User: The target is a hexapeptide repeat-containing transferase from Campylobacter upsaliensis: MNSSCTFMDRGGITIGDDVFIAPKVCLTTINHDFNPYNRKATFTKLIVIKDRVWIGINATICPGVTIGENSIIATGSVVTKDVPPNVIVGGNPAKILKRL

The starting antibody Fv is: VH: EVQLVESGGGLVQPGRSLRLSCAASGFLIFNSYMHWVRQAPGKGLEWVSGILAVLDITGYADSVKGRFIISRDNAKNSLHLQMNSLRVEDTALYYCAKDRGRYTIRNGHVRGGGILVWGQGTTVTVSS VL: QSVLTQPPSVSGAPGQRVTISCTGSSSNIGAGLEVHWYQQLPGTAPKLLIYDNNKRPSGVPDRFSGSKSGTSASLAITGLQAEDEADYYCQSYDDSLGTTVFGGGTRLTVL

The predicted pose of the binder on its target:
Amino acid sequence: MNSSCTFMDRGGITIGDDVFIAPKVCLTTINHDFNPYNRKATFTKLIVIKDRVWIGINATICPGVTIGENSIIATGSVVTKDVPPNVIVGGNPAKILKRL
Amino acid sequence: EVQLVESGGGLVQPGRSLRLSCAASGFLIFNSYMHWVRQAPGKGLEWVSGILAVLDITGYADSVKGRFIISRDNAKNSLHLQMNSLRVEDTALYYCAKDRGRYTIRNGHVRGGGILVWGQGTTVTVSS
Amino acid sequence: QSVLTQPPSVSGAPGQRVTISCTGSSSNIGAGLEVHWYQQLPGTAPKLLIYDNNKRPSGVPDRFSGSKSGTSASLAITGLQAEDEADYYCQSYDDSLGTTVFGGGTRLTVL
């Protein structure tokens, strides 16, 4: 048993070719309503991970994010918005650190 | 070059067990969605089981659930199928296969992108 | 038992066009799920011929094409050649079973 990743996949997760996902990555497709009086309501959005993406250790990918091909998600990042192809992103929230 | 070589087939009595192996070269099983597909003599293809190793998600056809266990060995880069409580209807040529990729995970199940690389198969015969 | 229904056999003369149907249901093809096609020459392992309804892997000639509509898919072969004589299988995913499913297969005979 080599994976310690967590995934909440009700909204679906599509994964391209040659994708590497490191340990402790969290992929969640589920949010709850921001309205505290309707908090039990859930919404789902598809996560899309394009070809040759590398997701570093302990990163979190939020609902509805598309990660463009060849991009790298740095260790411990929280990805809240789409990532263009051919970049390195990092941090919480993740920002572009380098173009490849 | 991507290659898959199955082994472990043979003649076995009903109720007994067999373990199939599949050696992979040219790619990592850990990064792949892998399948076992069988073909009974003179019959069509039947999907048996699949494993998405990076997330440790397994799936089984209803006809084999509870009897067959798919697994992999990352160090040897091999795929395995433990077949328990074998029945005559399990008689088939068993293919190890690699998915093309571009798959979707939803509700704990994996939908593949098409089965691209196939081994030559290993024959399992279950008879008294 | 196959979830996807294919005709048991089809035939055509060299140079002609043939089609092979693959009929599913609302839990697979009718749910918008992709269809893939495989060619199995006698005595050999299957080969991926069409993926994602209508796309060809490298090395597959463009006389092979696929389409999907409603609950059904179709494989078309134009310019039929003797080496096309084989068994053809469609494959999809079934949402209610949660598994990969194959059609029963179609034997193509070149006259």

Where do they meet?

Reply: The heavy chain (HC) forms the interface, with the light chain (LC) standing apart. CDR-H3 pairs backbone to backbone with the target strand at Ile13 and Ile15, and reaches target Asp9 and Asp17 in the flanking loops. CDR-H2 covers target Cys5, Phe7 and Ile21. Numbering is sequential along each chain. All structures and binding outcomes here are predicted by computation, not measured.

User: What do HC L55K, Y103V, I105P and R106Q do together?

Reply: This mutant ranks far worse than the start and has no reliable pose. Originally, HC Ile105 hydrogen-bonds to the backbone of target Ile13, and HC Leu55 rests against target Cys5. Proline lacks a backbone NH and lysine adds charge, so either could disturb the fit, but neither is tested alone.

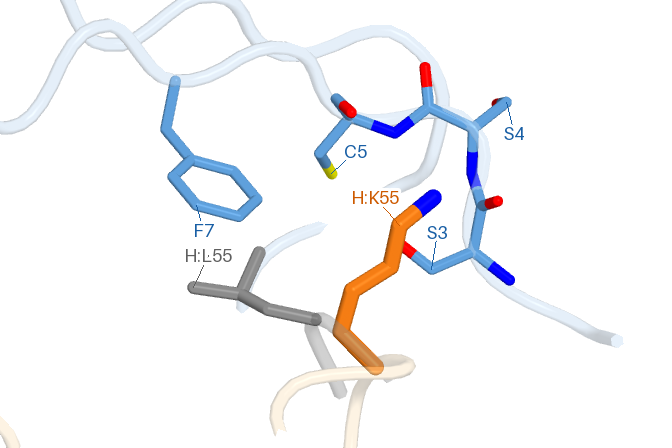
HC L55K is overlaid on the starting pose near target Cys5 and Phe7, with the old side chain gray, the new orange and the target blue. Dashes in these pictures mark polar contacts in a single prediction; some don't hold up in repeat predictions, and the text doesn't count them.

User: What about HC I57L, R102V and Y103R?

Reply: Binding is expected to be far weaker. HC Leu57 still meets target Phe7, but HC Val102 gives up arginine's salt bridges to target Asp17 and Asp51. HC Arg103 loses the backbone pairing with target Ile15, bonding to Thr14 instead. Both losses may contribute.

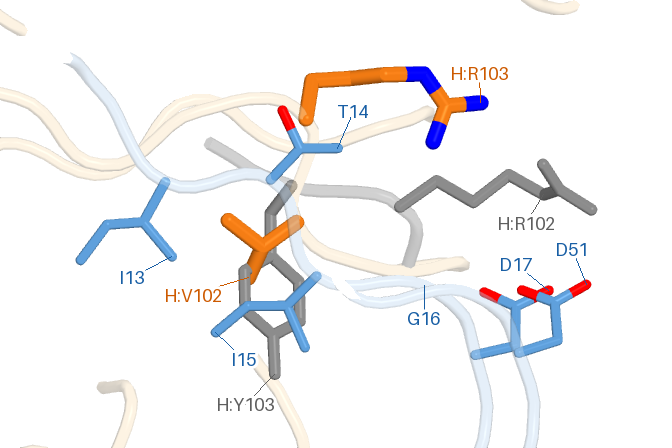
HC R102V and Y103R appear with target Thr14, Ile15, Asp17 and Asp51.

User: And HC D56S, R100H and Y103L?

Reply: The mutant ranks about the same, so the start remains the current lead. HC Ser56 trades contact with target Met1 for a hydrogen bond to Ser3, while HC His100, like arginine, only grazes target Asp17. HC Leu103 loses tyrosine's packing against target Ile15 but keeps the backbone bond, which may matter more.

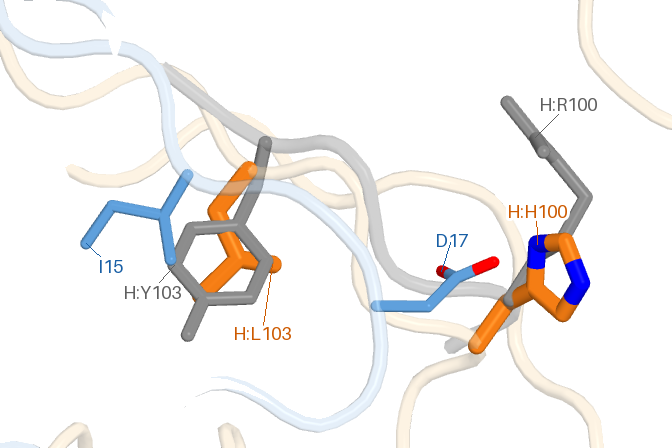
HC Y103L and R100H are shown with target Ile15 and Asp17.

User: How does HC Y103K fare?

Reply: It is expected to be a stronger binder and becomes the current lead. Lysine preserves both the packing and the backbone pairing with target Ile15, and adds a hydrogen bond to the backbone of target Gly16. Its long hydrocarbon stem apparently stands in for the ring while delivering an amine to a new partner.

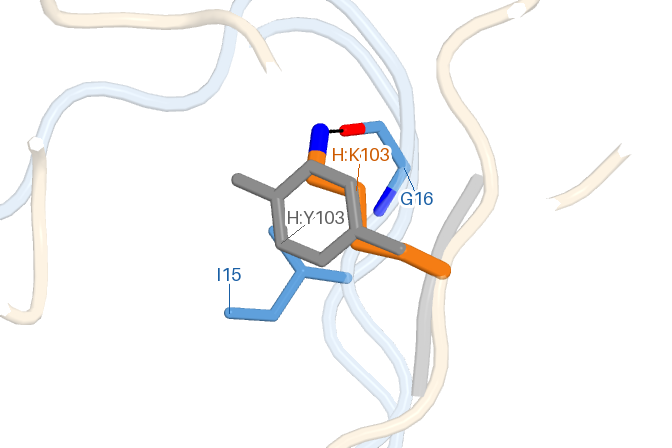
HC Y103K sits beside target Ile15 and Gly16.

User: What does HC I105V do?

Reply: The ranking hardly moves, and isoleucine stays. The shorter valine loses packing against target Ile13 and Ile15 but retains the Ile13 backbone bond and contact with target Asp9, suggesting the extra carbon adds little.

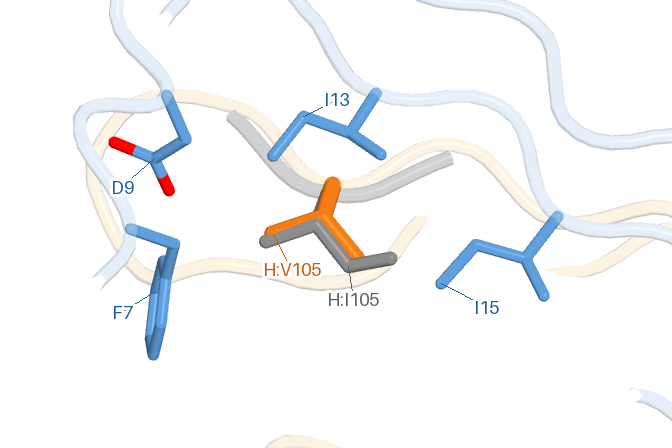
HC I105V is shown among target Phe7, Asp9, Ile13 and Ile15.

User: And HC K103I and T104I with LC G98N?

Reply: This ranks worse than the current lead. HC Ile103 holds on to target Ile15 but loses the Gly16 bond, and HC Ile104 replaces a hydrogen bond to target Thr14 with packing. LC position 98 makes no lasting contact either way, so the lost polar bonds are the likelier cause.

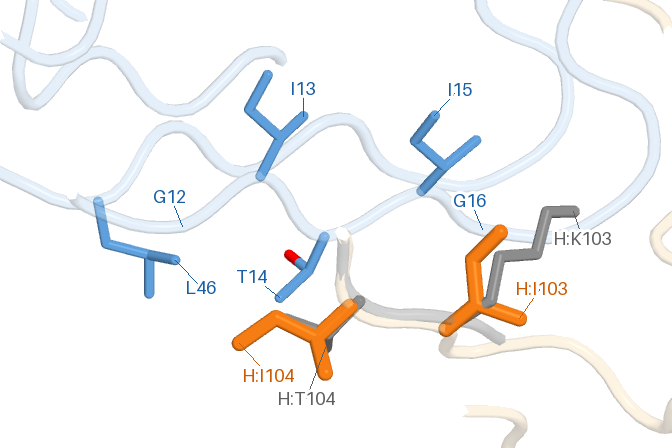
HC K103I and T104I appear along target Thr14, Ile15 and Gly16.

User: What comes of HC N31S, V54I, L55F and G101A?

Reply: Predicted binding is essentially unchanged, and none is kept. HC Ile54 and Phe55 spread further over the hydrophobic patch, including target Ile15 and Ile21. HC Ser31 gains bonds to the backbone of target Asp18 and Val19, and HC Ala101 presses against target Asp17. Meanwhile, HC Ile105 loses target Ile15. A broader interface brings no net benefit here.

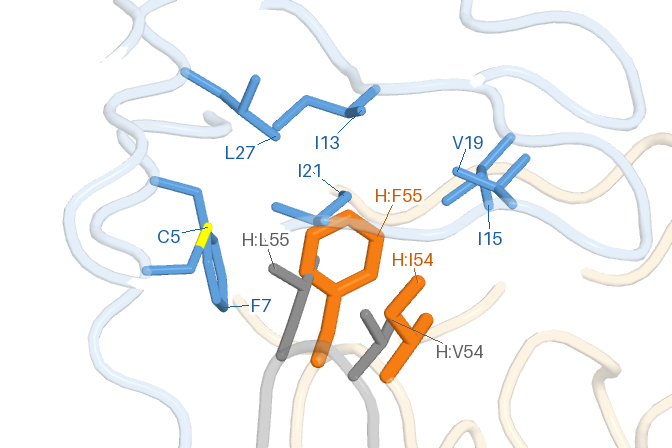
HC L55F and V54I are drawn with target Phe7, Ile15, Val19, Ile21 and Leu27.

User: How about HC R102I?

Reply: It ranks far worse. In the current lead, HC Arg102 lies against target Thr14 and its backbone bonds to target Asp17. Isoleucine contacts target Ile15 instead, while HC Lys103 loses its bond to target Gly16 and HC Thr104 its bond to target Thr14. The substitution seems to unsettle its neighbors in the loop.

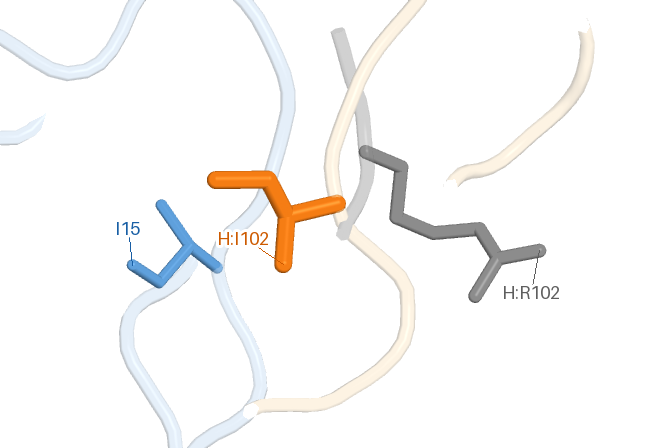
HC R102I appears by target Ile15, with the old binder overlaid on the new pose.

User: And HC G101A alone?

Reply: This mutant is expected to be a weaker binder. Glycine only skims target Ile15, Gly16 and Asp17, whereas alanine sits against Asp17. Its methyl group may crowd that spot or restrict the loop's backbone, a cost the earlier combination perhaps offsets.

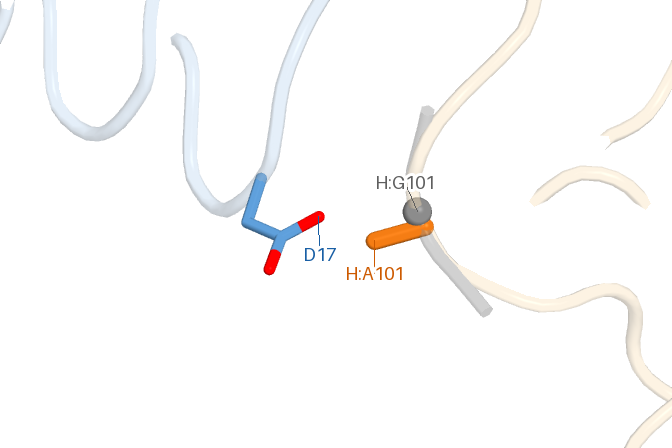
HC G101A is shown next to target Asp17.

User: What about HC D56R, I57T and R102T?

Reply: They rank level with the current lead and are not adopted. HC Arg56 reaches target Asn2 as well as Met1, HC Thr57 lets go of target Phe7, and HC Thr102 only brushes the strand. A new salt bridge from HC Lys103 to target Asp17 may compensate.

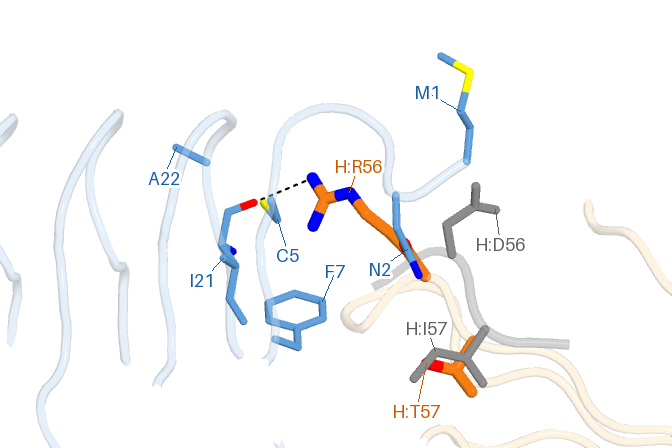
HC D56R and I57T appear with target Met1, Asn2 and Phe7.

User: What happens with HC L28V, K103F, T104I and I105H?

Reply: A far weaker binder is expected, and its placement is uncertain. HC Leu28 has no stable contact to lose, but HC Phe103 and Ile104 cannot make the side-chain bonds to target Gly16 and Thr14. Histidine may also fit poorly where HC Ile105 nestles against target Ile13 and Ile15.

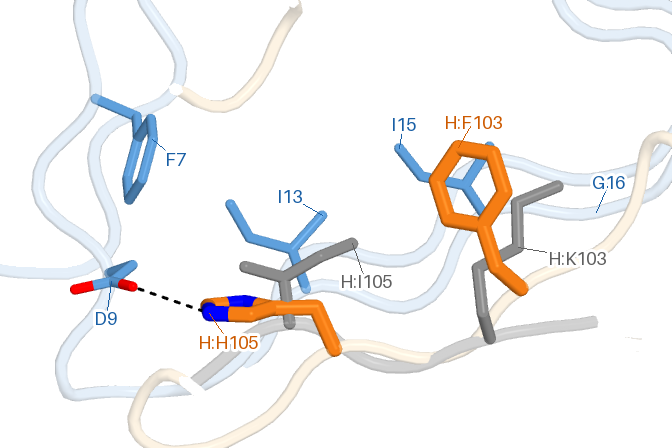
HC I105H and K103F are drawn with target Asp9, Ile13, Ile15 and Gly16.

User: And HC L55G, R100Q and R106I with LC S96N?

Reply: The mutant ranks better, and all four enter the current lead. HC Ile106 exchanges arginine's bond to the backbone of target Arg10 for packing against that residue, still touching Gly12. HC Gly55 gives up target Cys5, and neighboring HC Val54 gains Phe7. HC Gln100 still only grazes target Asp17, but that aspartate now bonds to the HC Gly101 backbone and forms a salt bridge with HC Lys103, which loses its packing against target Ile15. LC Asn96 stays off the interface. The loops may seat better overall, though no single substitution can take the credit.

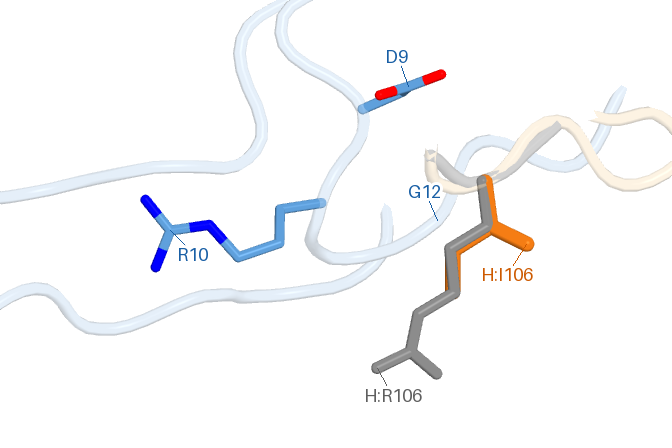
HC R106I is shown with target Asp9, Arg10 and Gly12.

User: What do HC I57E, G101R, R102G and G108T give?

Reply: They rank far worse, with no dependable pose. The backbones of HC Gly101 and Gly108 bond to target Asp17 and Asp9 in the current lead, and side chains could hinder that close approach. HC Glu57 also brings charge where isoleucine meets target Phe7.

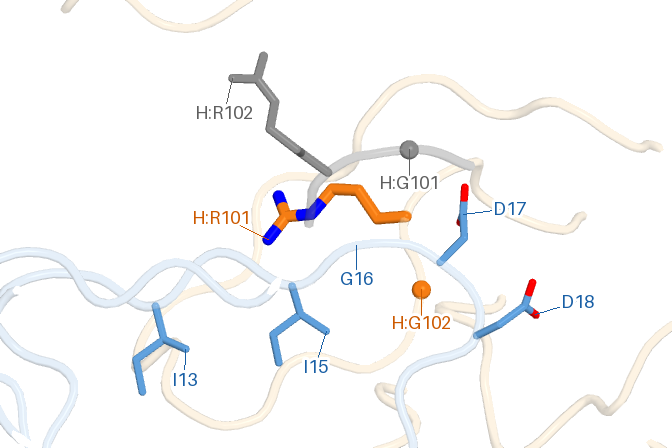
HC G101R and R102G are overlaid on the earlier pose near target Ile15 and Asp17.

User: How does HC I105V behave in this background?

Reply: It ranks about the same, and isoleucine is retained. Valine loses target Ile15 but keeps Phe7, Asp9 and the Ile13 backbone bond, which apparently suffice.

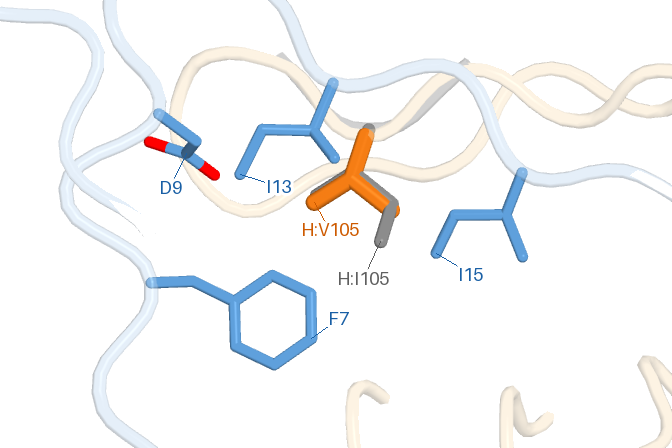
HC I105V appears amid target Phe7, Asp9, Ile13 and Ile15.

User: And HC I105V together with HC G55S and G101K?

Reply: Expected binding is far weaker, and no trustworthy pose emerges. Since valine alone is tolerated, suspicion falls on the glycine replacements. HC Lys101 may disrupt the backbone bond to target Asp17, consistent with alanine's penalty there, though HC Ser55 near target Phe7 could contribute.

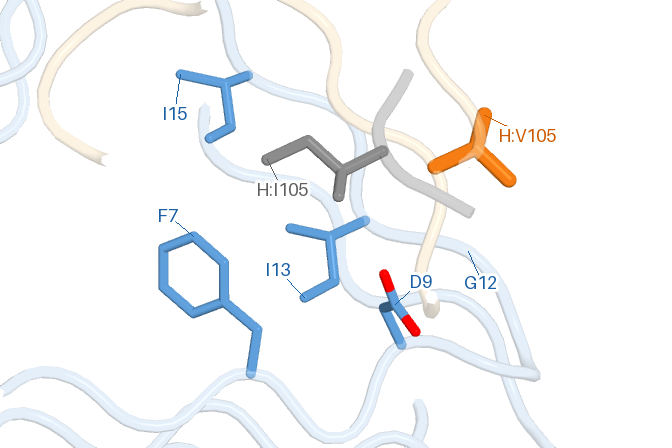
HC I105V is overlaid on the earlier pose beside target Phe7, Asp9, Ile13 and Ile15.

User: What about HC V54G, I57V, T104D and G108K?

Reply: This mutant ranks far worse and cannot be placed reliably. HC Gly54 removes a side chain touching target Phe7, Ile15 and Ile21, and HC Val57 shortens another Phe7 partner. HC Asp104 and Lys108 put charges at positions that contact target Thr14 and Asp9. Any of these could be responsible.

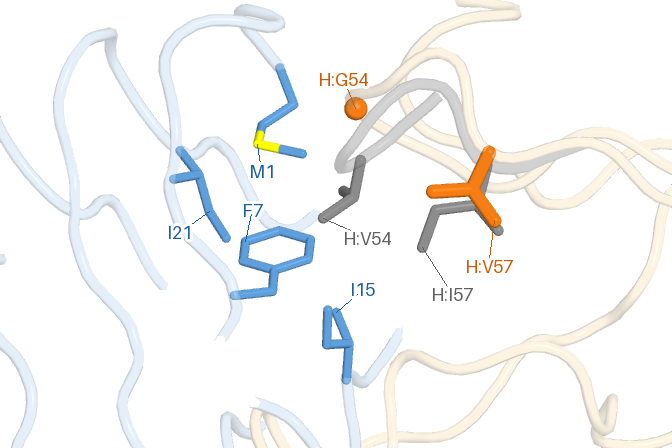
HC V54G and I57V are overlaid on the earlier pose with target Phe7, Ile15 and Ile21.

User: And HC L28P with LC E34R and G98N?

Reply: It is expected to be a stronger binder and becomes the current lead. These positions, in CDR-H1, CDR-L1 and CDR-L3, have no persistent target contact before or after, so contacts do not explain the gain.

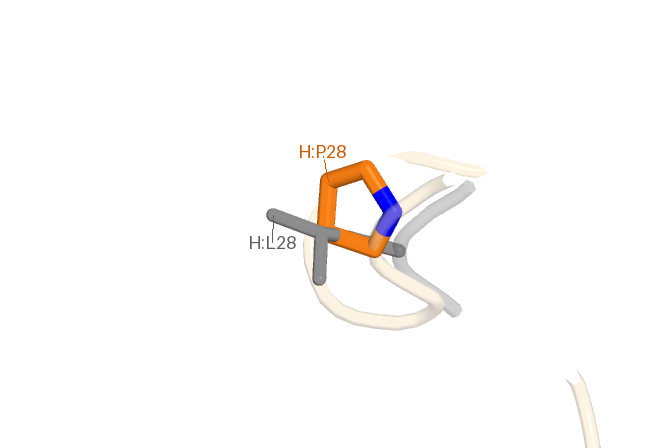
HC L28P is shown with no target residue close enough to draw.

User: Which design is best overall, and what does this target want?

Reply: The current lead ranks far better than the start and has a confidently predicted interface. It carries HC L28P, L55G, R100Q, Y103K and R106I, plus LC E34R, S96N and G98N: VH: EVQLVESGGGLVQPGRSLRLSCAASGFPIFNSYMHWVRQAPGKGLEWVSGILAVGDITGYADSVKGRFIISRDNAKNSLHLQMNSLRVEDTALYYCAKDQGRKTIINGHVRGGGILVWGQGTTVTVSS VL: QSVLTQPPSVSGAPGQRVTISCTGSSSNIGAGLRVHWYQQLPGTAPKLLIYDNNKRPSGVPDRFSGSKSGTSASLAITGLQAEDEADYYCQSYDDNLNTTVFGGGTRLTVL

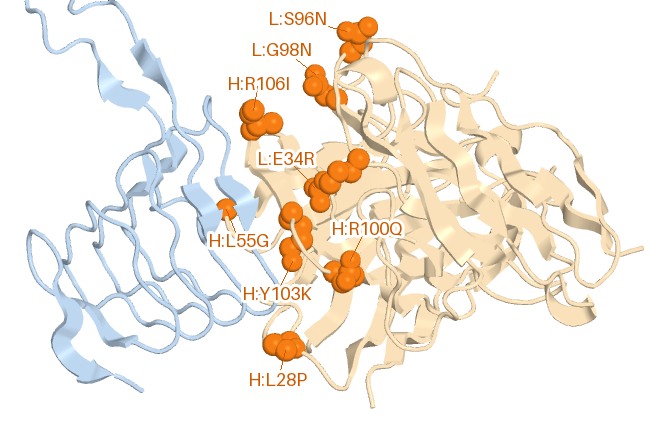
The whole complex shows the target pale blue, the binder pale orange and the changed side chains as orange spheres.

The predictions favor a CDR-H3 whose backbone pairs with target Ile13 and Ile15 and bonds to Asp9 and Asp17. They favor lysine at HC 103 to reach target Gly16 and Asp17, isoleucine or valine at HC 105, and glycine at HC 101. Hydrophobic HC Val54 and Ile57 cover target Phe7, while HC Thr104, Ile106 and Gly108 contact the strand and its preceding loop, though these positions are tested only in combinations.

The predictions argue against side chains at HC 101 and isoleucine in place of HC Arg102, although threonine at 102 is tolerated in one combination. Less certainly, they disfavor proline or histidine at HC 105 and making HC 103 and 104 both nonpolar. Added hydrophobic contact does not by itself promise stronger predicted binding.